Student: On a strand of KhpA, an RNA-binding protein from unclassified Elusimicrobiota, one lysine meets two aromatic rings and an aspartate of the starting antibody Fv.

The target, possibly one domain of the protein, is: MKDVLMYIIGSLVENPQAVKVGVAEDGDVVRFKLEVASSDRGKVIGKEGRVVKSIRTVLQTAAARQNKKVYLDID

The starting Fv is: VH: QVQLVQSGAEVKKTGSSVKVSCKASGYTFANYQYHWVRQAPGQALEWMGHFDPLYDMIKYNDKFKGRVTLTVDRSMSTAYMELSSLRSEDTAMYYCKTTYDKSAYWGQGTMVTVSS VL: DIVMTQSPDSLAVSLGERATINCKSSQSLLFKDFGGSDLTWYQQKPGQPPKLLIYWGSSRASGVPDRFSGSGSGTDFTLTISSLQAEDVAVYYCQNSFFTSYTFGQGTKVEIK

Backbone model:
């Protein structure tokens, strides 16, 4: 799941070197923390949040195969 | 610049309800979470809940679940916290807050005084 | 339901001396591969809302003087003021936001000795 997130984010941002992704797991829940350059935040969120909602859907689809739930925070 | 401006102080009787507003400006309202935190006089900060307008998701502190209702009005860039069945121990300063660009922004606070 | 415990409850420090505040969480706040824990420090002066000092355990917020530093990882965290100044008299709170937990420590009051 982390690799999928990194791939998607790398396609969206201008400053891939500033991208940080952290993972925490508690039982059936996986929580991602994502940090991007301030100038790239709007690209990851997208108009009316459409991009970040799509990213979350992809992660949740992958997580469901392992009976996990995914939470994504953008810092 | 970035601001959160809360509604004015309230004096309420036990058993009534209060609704505090928090108007955001200087950024895109719907892209960030809105948290409500209270502080009784001389006491620690206490998290009450948050509304995430991006996902329309709400989380409450279990202590307050059932008495706290969080809503937002996107057209007015305003978050609301309503606390029902007020008790004297609900006398506190009520804050809204959000995080933008790695800085936390807090409203000025709304004093709610509950008396019998 | 993560419990945050601060120590001490109050602290008196001479101007220019080091102040050290501890915070312990009831479970690990570590995010693997991020280089930090989901722990935040706030400063609150009388009659004011809290102000963000430190996020991710050790990252200073914009405009925070470098005399403030955060350290620790997992369950044990420290806020250090390397040289206390008069404007640093306040109550300091730690907070977690790990896995939709958003609990605060009870606060530590810092005073000038």
């Amino acid at each position: 799941m982390k690799d999928v997130l990194m791939y998607i984010i790398g396609s969206l941002v201008e400053n891939p070197q500033a991208v940080k992704v952290g993972v925490a797991e508690d039982g059936d829940v996986v929580r991602f923390k994502l940090e991007v350059a301030s100038s790239d935040r709007g690209k990851v969120i997208g108009k009316e949040g459409r991009v970040v909602k799509s990213i979350r859907t992809v992660l949740q689809t992958a997580a469901a195969r392992q009976n996990k739930k995914v939470y994504l925070d953008i810092d | 610049q970035v601001q959160l401006v809360q509604s004015g102080a309230e004096v309420k009787k036990t058993g009534s309800s209060v609704k505090v507003s928090c108007k955001a400006s200087g950024y895109t309202f719907a892209n960030y979470q809105y948290h409500w935190v209270r502080q009784a006089p001389g006491q620690a900060l206490e998290w009450m809940g948050h509304f995430d307008p991006l996902y329309d998701m709400i989380k409450y502190n279990d202590k307050f679940k059932g008495r706290v209702t969080l809503t937002v009005d996107r057209s007015m860039s305003t978050a609301y916290m309503e606390l029902s069945s007020l008790r004297s121990e609900d006398t506190a300063m009520y804050y809204c807050k959000t995080t933008y660009d790695k800085s936390a922004y807090w409203g000025q606070g709304t004093m709610v005084t509950v008396s019998s | 339901d993560i419990v945050m415990t601060q120590s001490p409850d109050s602290l008196a420090v001479s101007l220019g001396e080091r102040a050290t505040i501890n915070c312990k969480s009831s479970q690990s706040l570590l995010f693997k591969d991020f280089g930090g824990s989901d722990l935040t420090w706030y400063q609150q002066k009388p009659g004011q809302p809290p102000k963000l000092l430190i996020y991710w355990g050790s990252s200073r917020a914009s405009g925070v003087p470098d005399r403030f530093s955060g350290s620790g990882s997992g369950t044990d965290f420290t806020l250090t003021i390397s040289s206390l100044q008069a404007e640093d008299v306040a109550v300091y709170y730690c907070q977690n936001s790990f896995f939709t937990s958003y609990t605060f420590g009870q606060g530590t009051k810092v005073e000038i000795k």

What surrounds that lysine?

Tutor: That is target Lys33, on a sheet covered by the light-chain loops. The heavy-chain loops reach helical residues, including target Arg41, Val52, Lys53 and Arg56. All structures and binding effects here are computed, not measured. Numbering runs sequentially along each chain.

Student: The first trial is light-chain Phe98Leu/Thr100Asp. The phenylalanine rests on target Ala24, and the threonine grazes target Arg31. What happens?

Tutor: The pair is predicted to diminish binding. No reliable pose emerges, so contacts cannot explain why. The starting design remains the template, the best so far, on which the next trial builds.

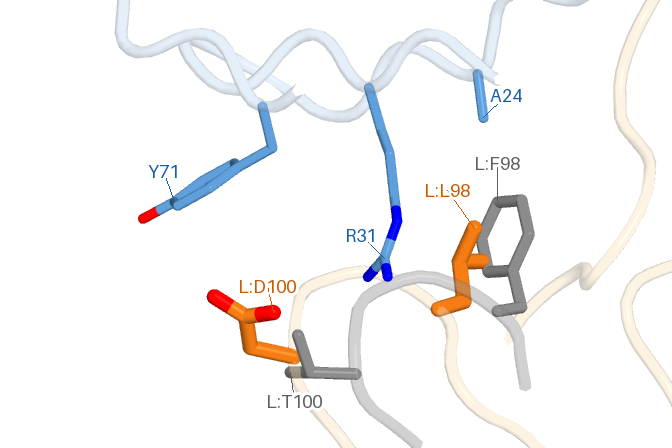
Light-chain Phe98Leu/Thr100Asp near target Ala24, Arg31 and Tyr71, with old side chains gray, new ones orange and target residues blue. Only one of the repeated predictions is pictured each time, with dashes for its possible hydrogen bonds; the text goes by what most predictions agree on, which may be fewer bonds.

Student: What about heavy-chain Tyr55Arg with light-chain Thr100Ile? The tyrosine lies against target Lys53 and Arg56, and the threonine brushes target Arg31.

Tutor: Predicted binding diminishes, and the template stays. The variant's placement is uncertain. Arginine may be repelled by those two positive neighbours, though the isoleucine could also contribute.

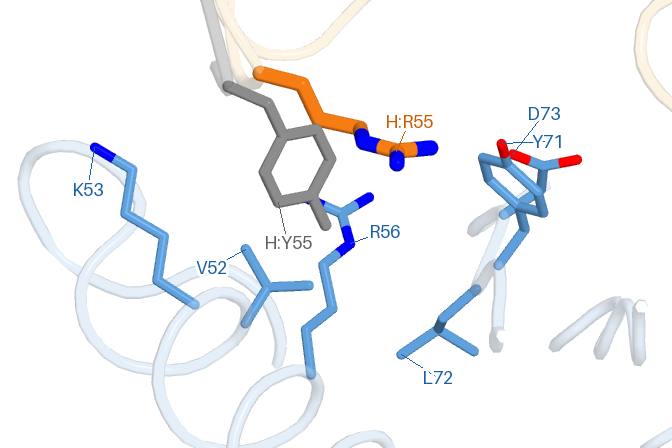
Heavy-chain Tyr55Arg beside target Val52, Lys53 and Arg56.

Student: Next is heavy-chain Tyr32Asn with light-chain Phe99Leu. The tyrosine packs against and hydrogen-bonds to target Arg41, while the phenylalanine only skims target Asp26, Val29 and Arg31.

Tutor: This is predicted to boost binding and becomes the template. Light-chain Leu99 settles against target Ala24, Glu25 and Asp26, with a backbone hydrogen bond to Arg31. Heavy-chain Asn32 has no steady contact, but heavy-chain Gln33 gains a hydrogen bond to target Asp73. Leucine may fit the sheet better than a rigid ring, although neither mutation is tested alone.

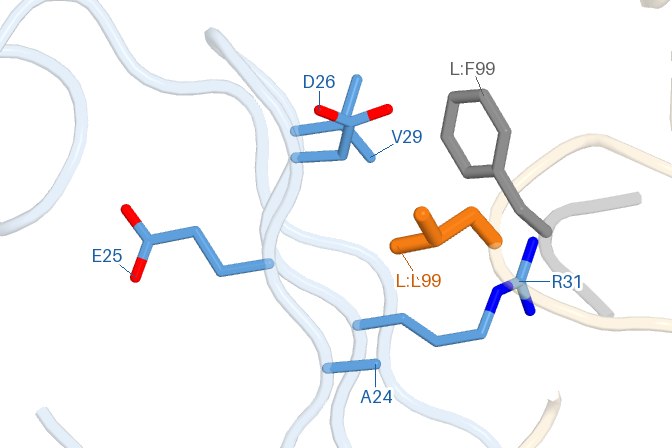
Light-chain Phe99Leu with target Ala24, Glu25, Asp26 and Arg31.

Student: Suppose light-chain Leu99Phe replaces that leucine, alongside heavy-chain Asp101Asn. The aspartate forms a salt bridge with target Lys33 but sits near the like charge of target Asp75.

Tutor: Together they are predicted to diminish binding, so neither is kept. With no dependable pose, I can only suggest that losing the leucine's fit or the salt bridge outweighs any relief from repulsion.

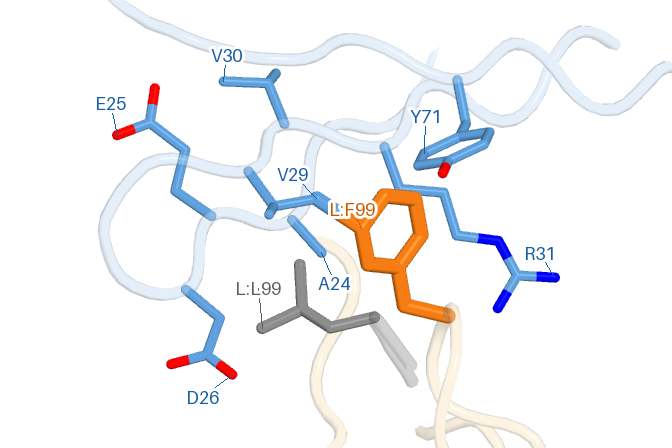
Light-chain Leu99Phe near target Ala24, Asp26, Val29 and Arg31.

Student: How does heavy-chain Leu54Tyr/Tyr100Asp fare? The leucine touches target Val52 and Lys53, and the tyrosine touches target Ile74.

Tutor: Expected binding diminishes sharply, and the pair is dropped. The complex cannot be placed confidently. A ring may crowd the helix, or aspartate may be a poor partner for the nonpolar isoleucine.

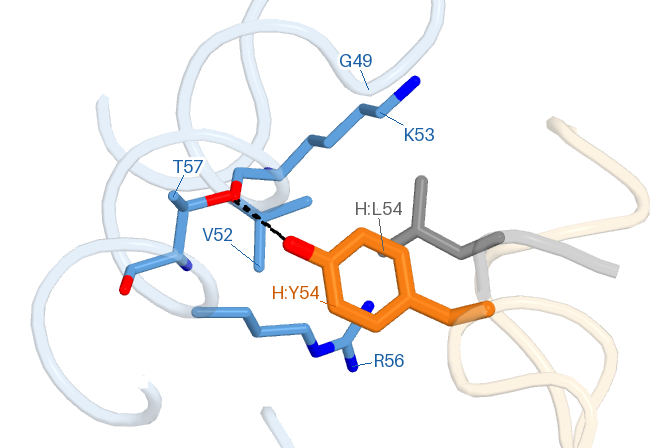
Heavy-chain Leu54Tyr beside target Gly49, Val52 and Lys53.

Student: And heavy-chain Asp52Gln with light-chain Phe98Met? The aspartate has no stable target contact, and the phenylalanine sits on target Ala24.

Tutor: They are predicted to diminish binding greatly, leaving the template unchanged. There is no trustworthy pose to explain it. A residue without target contacts can still shape its loop, so either mutation could be responsible.

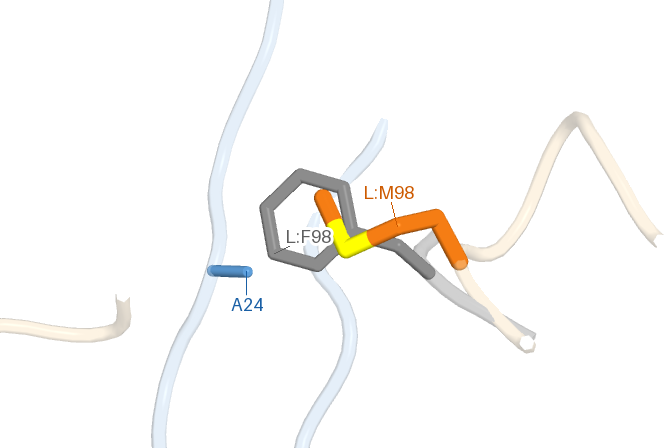
Light-chain Phe98Met near target Ala24, with the variant laid onto the template's pose.

Student: Heavy-chain Leu54Pro/Tyr55Arg changes adjacent residues, the leucine on target Val52 and Lys53 and the tyrosine on target Arg56. What follows?

Tutor: Binding is predicted to diminish, so both are discarded. The pose is unresolved, but proline could distort the loop, and arginine again brings positive charge toward a positive patch.

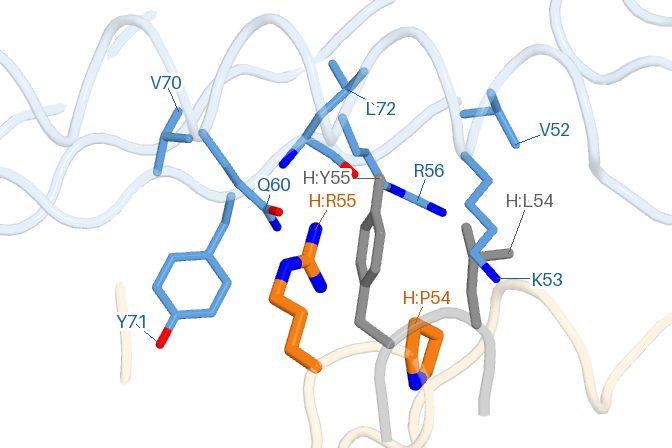
Heavy-chain Leu54Pro/Tyr55Arg with target Val52, Lys53 and Arg56.

Student: What if heavy-chain Leu54Gln replaces that same leucine, together with light-chain Ser97Thr? The serine just reaches target Arg31 and Lys33.

Tutor: Modelled binding diminishes steeply, with no convincing pose, and the template holds. All three replacements of heavy-chain Leu54 accompany losses, suggesting that a compact nonpolar side chain suits target Val52. Each comes with another mutation, however.

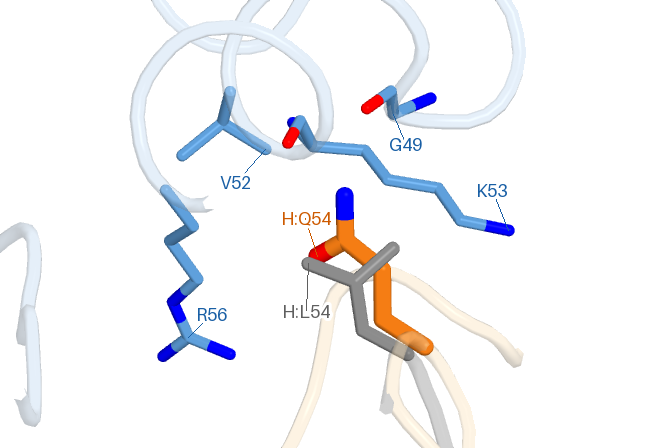
Heavy-chain Leu54Gln, laid onto the template's pose, near target Val52 and Lys53.

Student: Light-chain Phe31Ser comes alone. That ring spans target Gly22, Val23, Ala24, Arg31 and Lys33.

Tutor: Predicted binding is about the same, and the template keeps phenylalanine. Serine touches only target Gly22. Elsewhere, heavy-chain Asp101 gains a hydrogen bond to target Ser38, while light-chain Trp56 loses one to target Asp75. The ring seems dispensable despite its broad contact, perhaps because the interface readjusts.

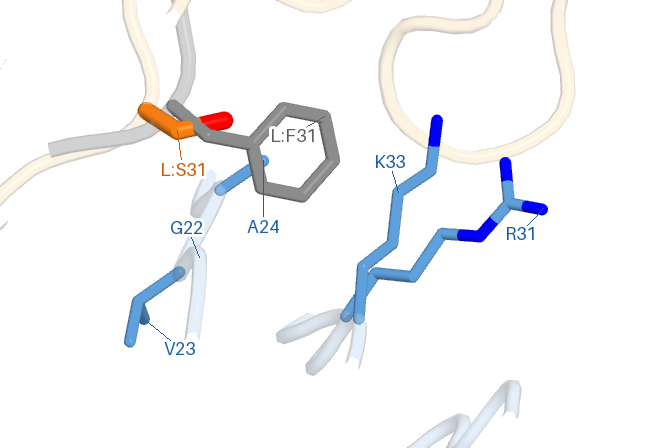
Light-chain Phe31Ser with target Gly22, Val23, Ala24, Arg31 and Lys33.

Student: Heavy-chain Tyr55Phe removes a hydroxyl from the ring lying against target Arg56. What is the effect?

Tutor: It is predicted to boost binding greatly and gives the new template. The ring now contacts target Val52, Lys53, Arg56 and Leu72. Hydrogen bonds also appear from heavy-chain Asn32 to target Arg41, heavy-chain Asp101 to target Ser38, and light-chain Ser97 to target Arg31. Burying a hydroxyl without a partner is costly, so phenylalanine probably nestles more easily among the nonpolar side chains and the carbon stems of lysine and arginine.

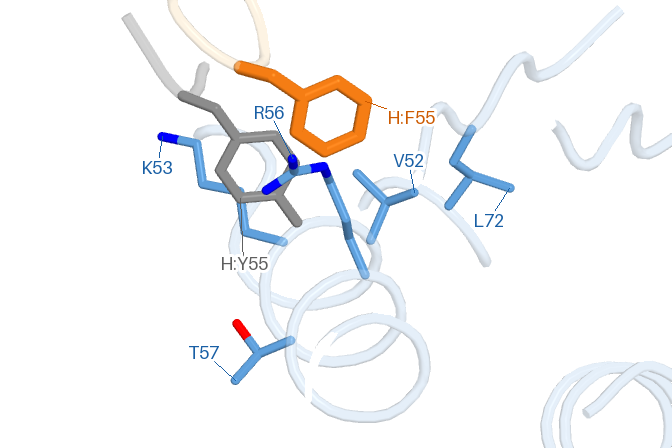
Heavy-chain Tyr55Phe with target Val52, Lys53, Arg56 and Leu72.

Student: Now take heavy-chain Met57Glu with light-chain Phe31Leu. Methionine touches target Arg56 and Tyr71, and the ring still covers target Gly22 through Ala24, Arg31 and Lys33.

Tutor: Computed binding hardly moves, so neither is adopted. Glutamate forms a salt bridge with target Arg56, and leucine retains target Gly22 and Ala24. Light-chain Lys32 gains a salt bridge to target Glu25, but light-chain Ser97 and Tyr102 lose contacts with target Arg31. The gains and losses may cancel.

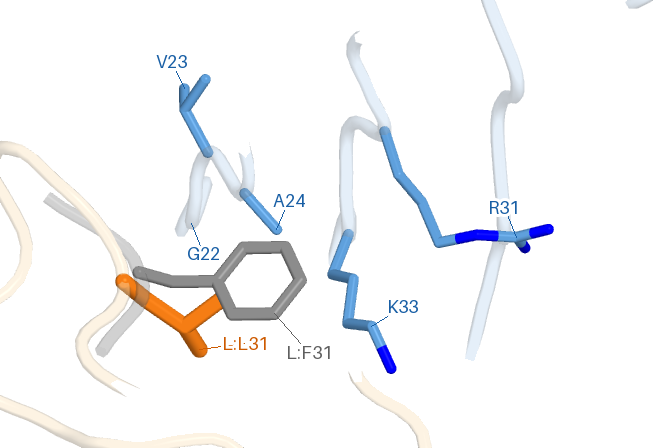
Light-chain Phe31Leu near target Gly22, Ala24 and Arg31.

Student: What does light-chain Leu99Tyr do? The leucine lies along target Ala24, Glu25, Asp26 and Val29, with its backbone hydrogen bond to Arg31.

Tutor: That mutation is predicted to diminish binding, and leucine stays. Tyrosine keeps only the contact with target Val29. As phenylalanine also makes only glancing contact here, aromatic rings probably fit this spot poorly.

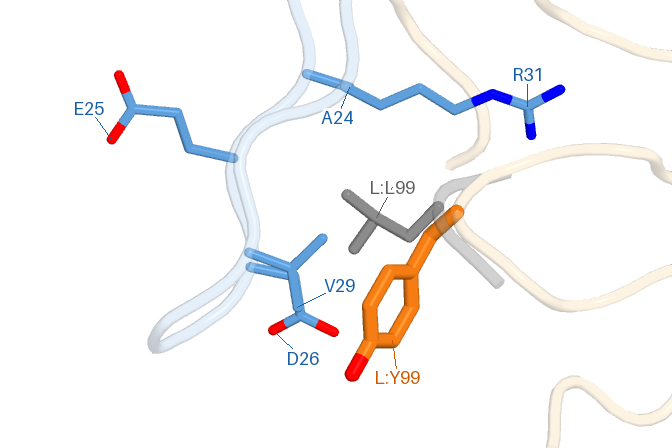
Light-chain Leu99Tyr beside target Ala24, Glu25, Asp26 and Val29.

Student: Light-chain Phe34Asn/Phe98Ile replaces two rings, the first on target Lys20, Val21 and Gly22, the second on target Ala24. How does it compare?

Tutor: It is predicted to boost binding, and both mutations enter the template. Light-chain Asn34 hydrogen-bonds to the backbone of target Val21, while light-chain Ile98 keeps target Ala24. Light-chain Lys32 pairs with target Glu25, and light-chain Tyr55 hydrogen-bonds to target Glu35, though some contacts with target Arg31 go. An amide may suit the strand's available backbone, but the credit cannot be divided.

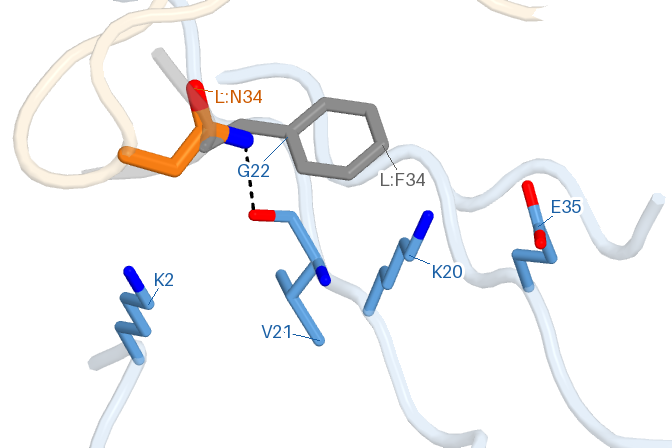
Light-chain Phe34Asn with target Lys20, Val21 and Gly22.

Student: And heavy-chain Phe55Ile/Asp101Glu? The ring meets target Val52, Lys53 and Arg56, and the aspartate hydrogen-bonds to target Ser38.

Tutor: Here predicted binding diminishes greatly, and the pair is set aside without a reliable pose. Nonpolar character and charge are preserved, so shape may matter: isoleucine lacks a flat face, and glutamate could overreach the serine.

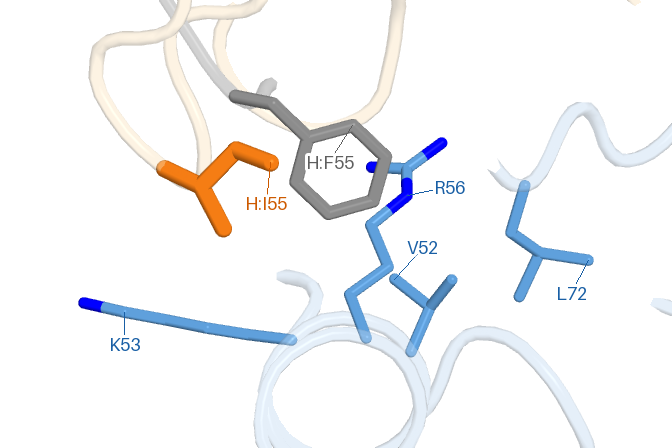
Heavy-chain Phe55Ile near target Val52, Lys53, Arg56 and Leu72.

Student: In light-chain Phe31Tyr/Ile98Leu, the phenylalanine starts on target Gly22, Val23 and Lys33, and the isoleucine on target Ala24. What results?

Tutor: The combination is predicted to diminish binding and is not retained. Tyrosine adds contacts with target Ala24 and Arg31, but leucine only grazes them, and light-chain Asn34 loses its bond to target Val21. That loss or the looser leucine may outweigh the extra packing.

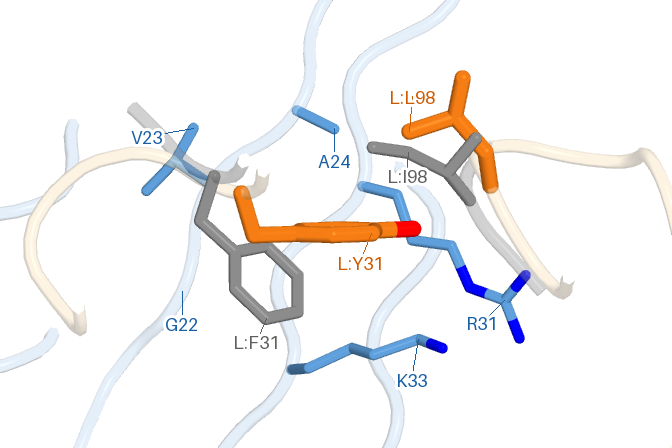
Light-chain Phe31Tyr/Ile98Leu with target Gly22, Val23, Ala24, Arg31 and Lys33.

Student: What about light-chain Phe31Pro, replacing the same ring on target Gly22, Val23 and Lys33?

Tutor: Proline is predicted to diminish binding severely, so the template stands. It makes no lasting target contact. Since serine and leucine are tolerated in earlier templates, the likely cause is proline's constraint on the loop backbone more than the missing ring.

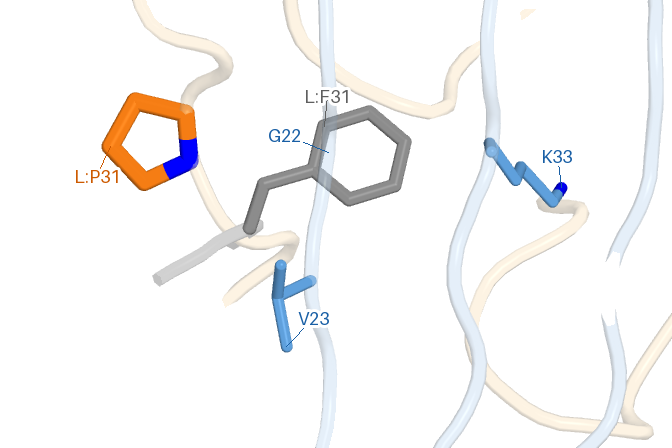
Light-chain Phe31Pro beside target Gly22, Val23 and Lys33.

Student: And light-chain Asp33Asn, where the aspartate scarcely reaches target Lys2?

Tutor: Expected binding is essentially unchanged, and aspartate stays. Asparagine touches target Lys2, Gly22 and Val23 and hydrogen-bonds to the backbone of Val21 and Val23. The contacts do not explain why this brings no advantage.

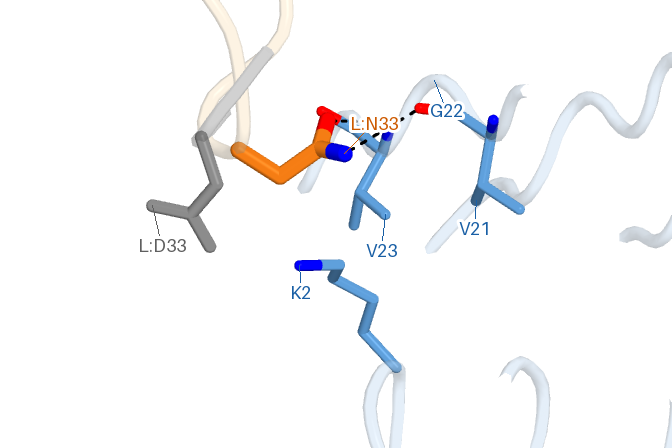
Light-chain Asp33Asn with target Lys2, Val21, Gly22 and Val23.

Student: Which design comes out best overall?

Tutor: The one carrying heavy-chain Tyr32Asn/Tyr55Phe and light-chain Phe34Asn/Phe98Ile/Phe99Leu. Together these are predicted to boost binding greatly over the start, with moderate confidence in the modelled interface.

Its sequence is: VH: QVQLVQSGAEVKKTGSSVKVSCKASGYTFANNQYHWVRQAPGQALEWMGHFDPLFDMIKYNDKFKGRVTLTVDRSMSTAYMELSSLRSEDTAMYYCKTTYDKSAYWGQGTMVTVSS VL: DIVMTQSPDSLAVSLGERATINCKSSQSLLFKDNGGSDLTWYQQKPGQPPKLLIYWGSSRASGVPDRFSGSGSGTDFTLTISSLQAEDVAVYYCQNSILTSYTFGQGTKVEIK

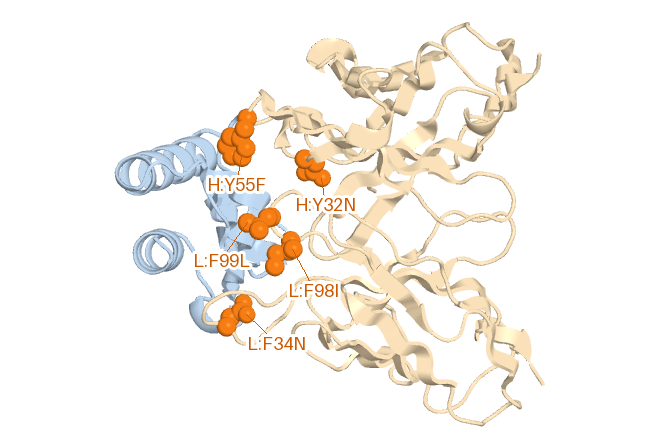
The whole final complex, with the target pale blue, the binder pale orange and side chains that differ from the start as orange spheres.

Student: So what does this target want from a binder?

Tutor: At the helix, the predictions favor a ring without a hydroxyl, heavy-chain Phe55, against target Val52, Lys53 and Arg56, probably with leucine beside it at heavy-chain 54. On the sheet, they favor light-chain Leu99 along target Ala24 through Asp26. Evidence from paired mutations also supports an amide at light-chain 34, bonding to the backbone of target Val21, and isoleucine at light-chain 98 over target Ala24.

Polar contacts complete the modelled interface: light-chain Asp38 with target Lys33, light-chain Lys32 with target Glu25, heavy-chain Asn32 with target Arg41, and heavy-chain Asp101 with target Ser38.

The predictions argue against an aromatic ring at light-chain 99 and against proline at light-chain 31, which otherwise tolerates smaller side chains. More tentatively, because those mutations come in pairs, they disfavor arginine or isoleucine at heavy-chain 55 and replacing heavy-chain Leu54 or Asp101.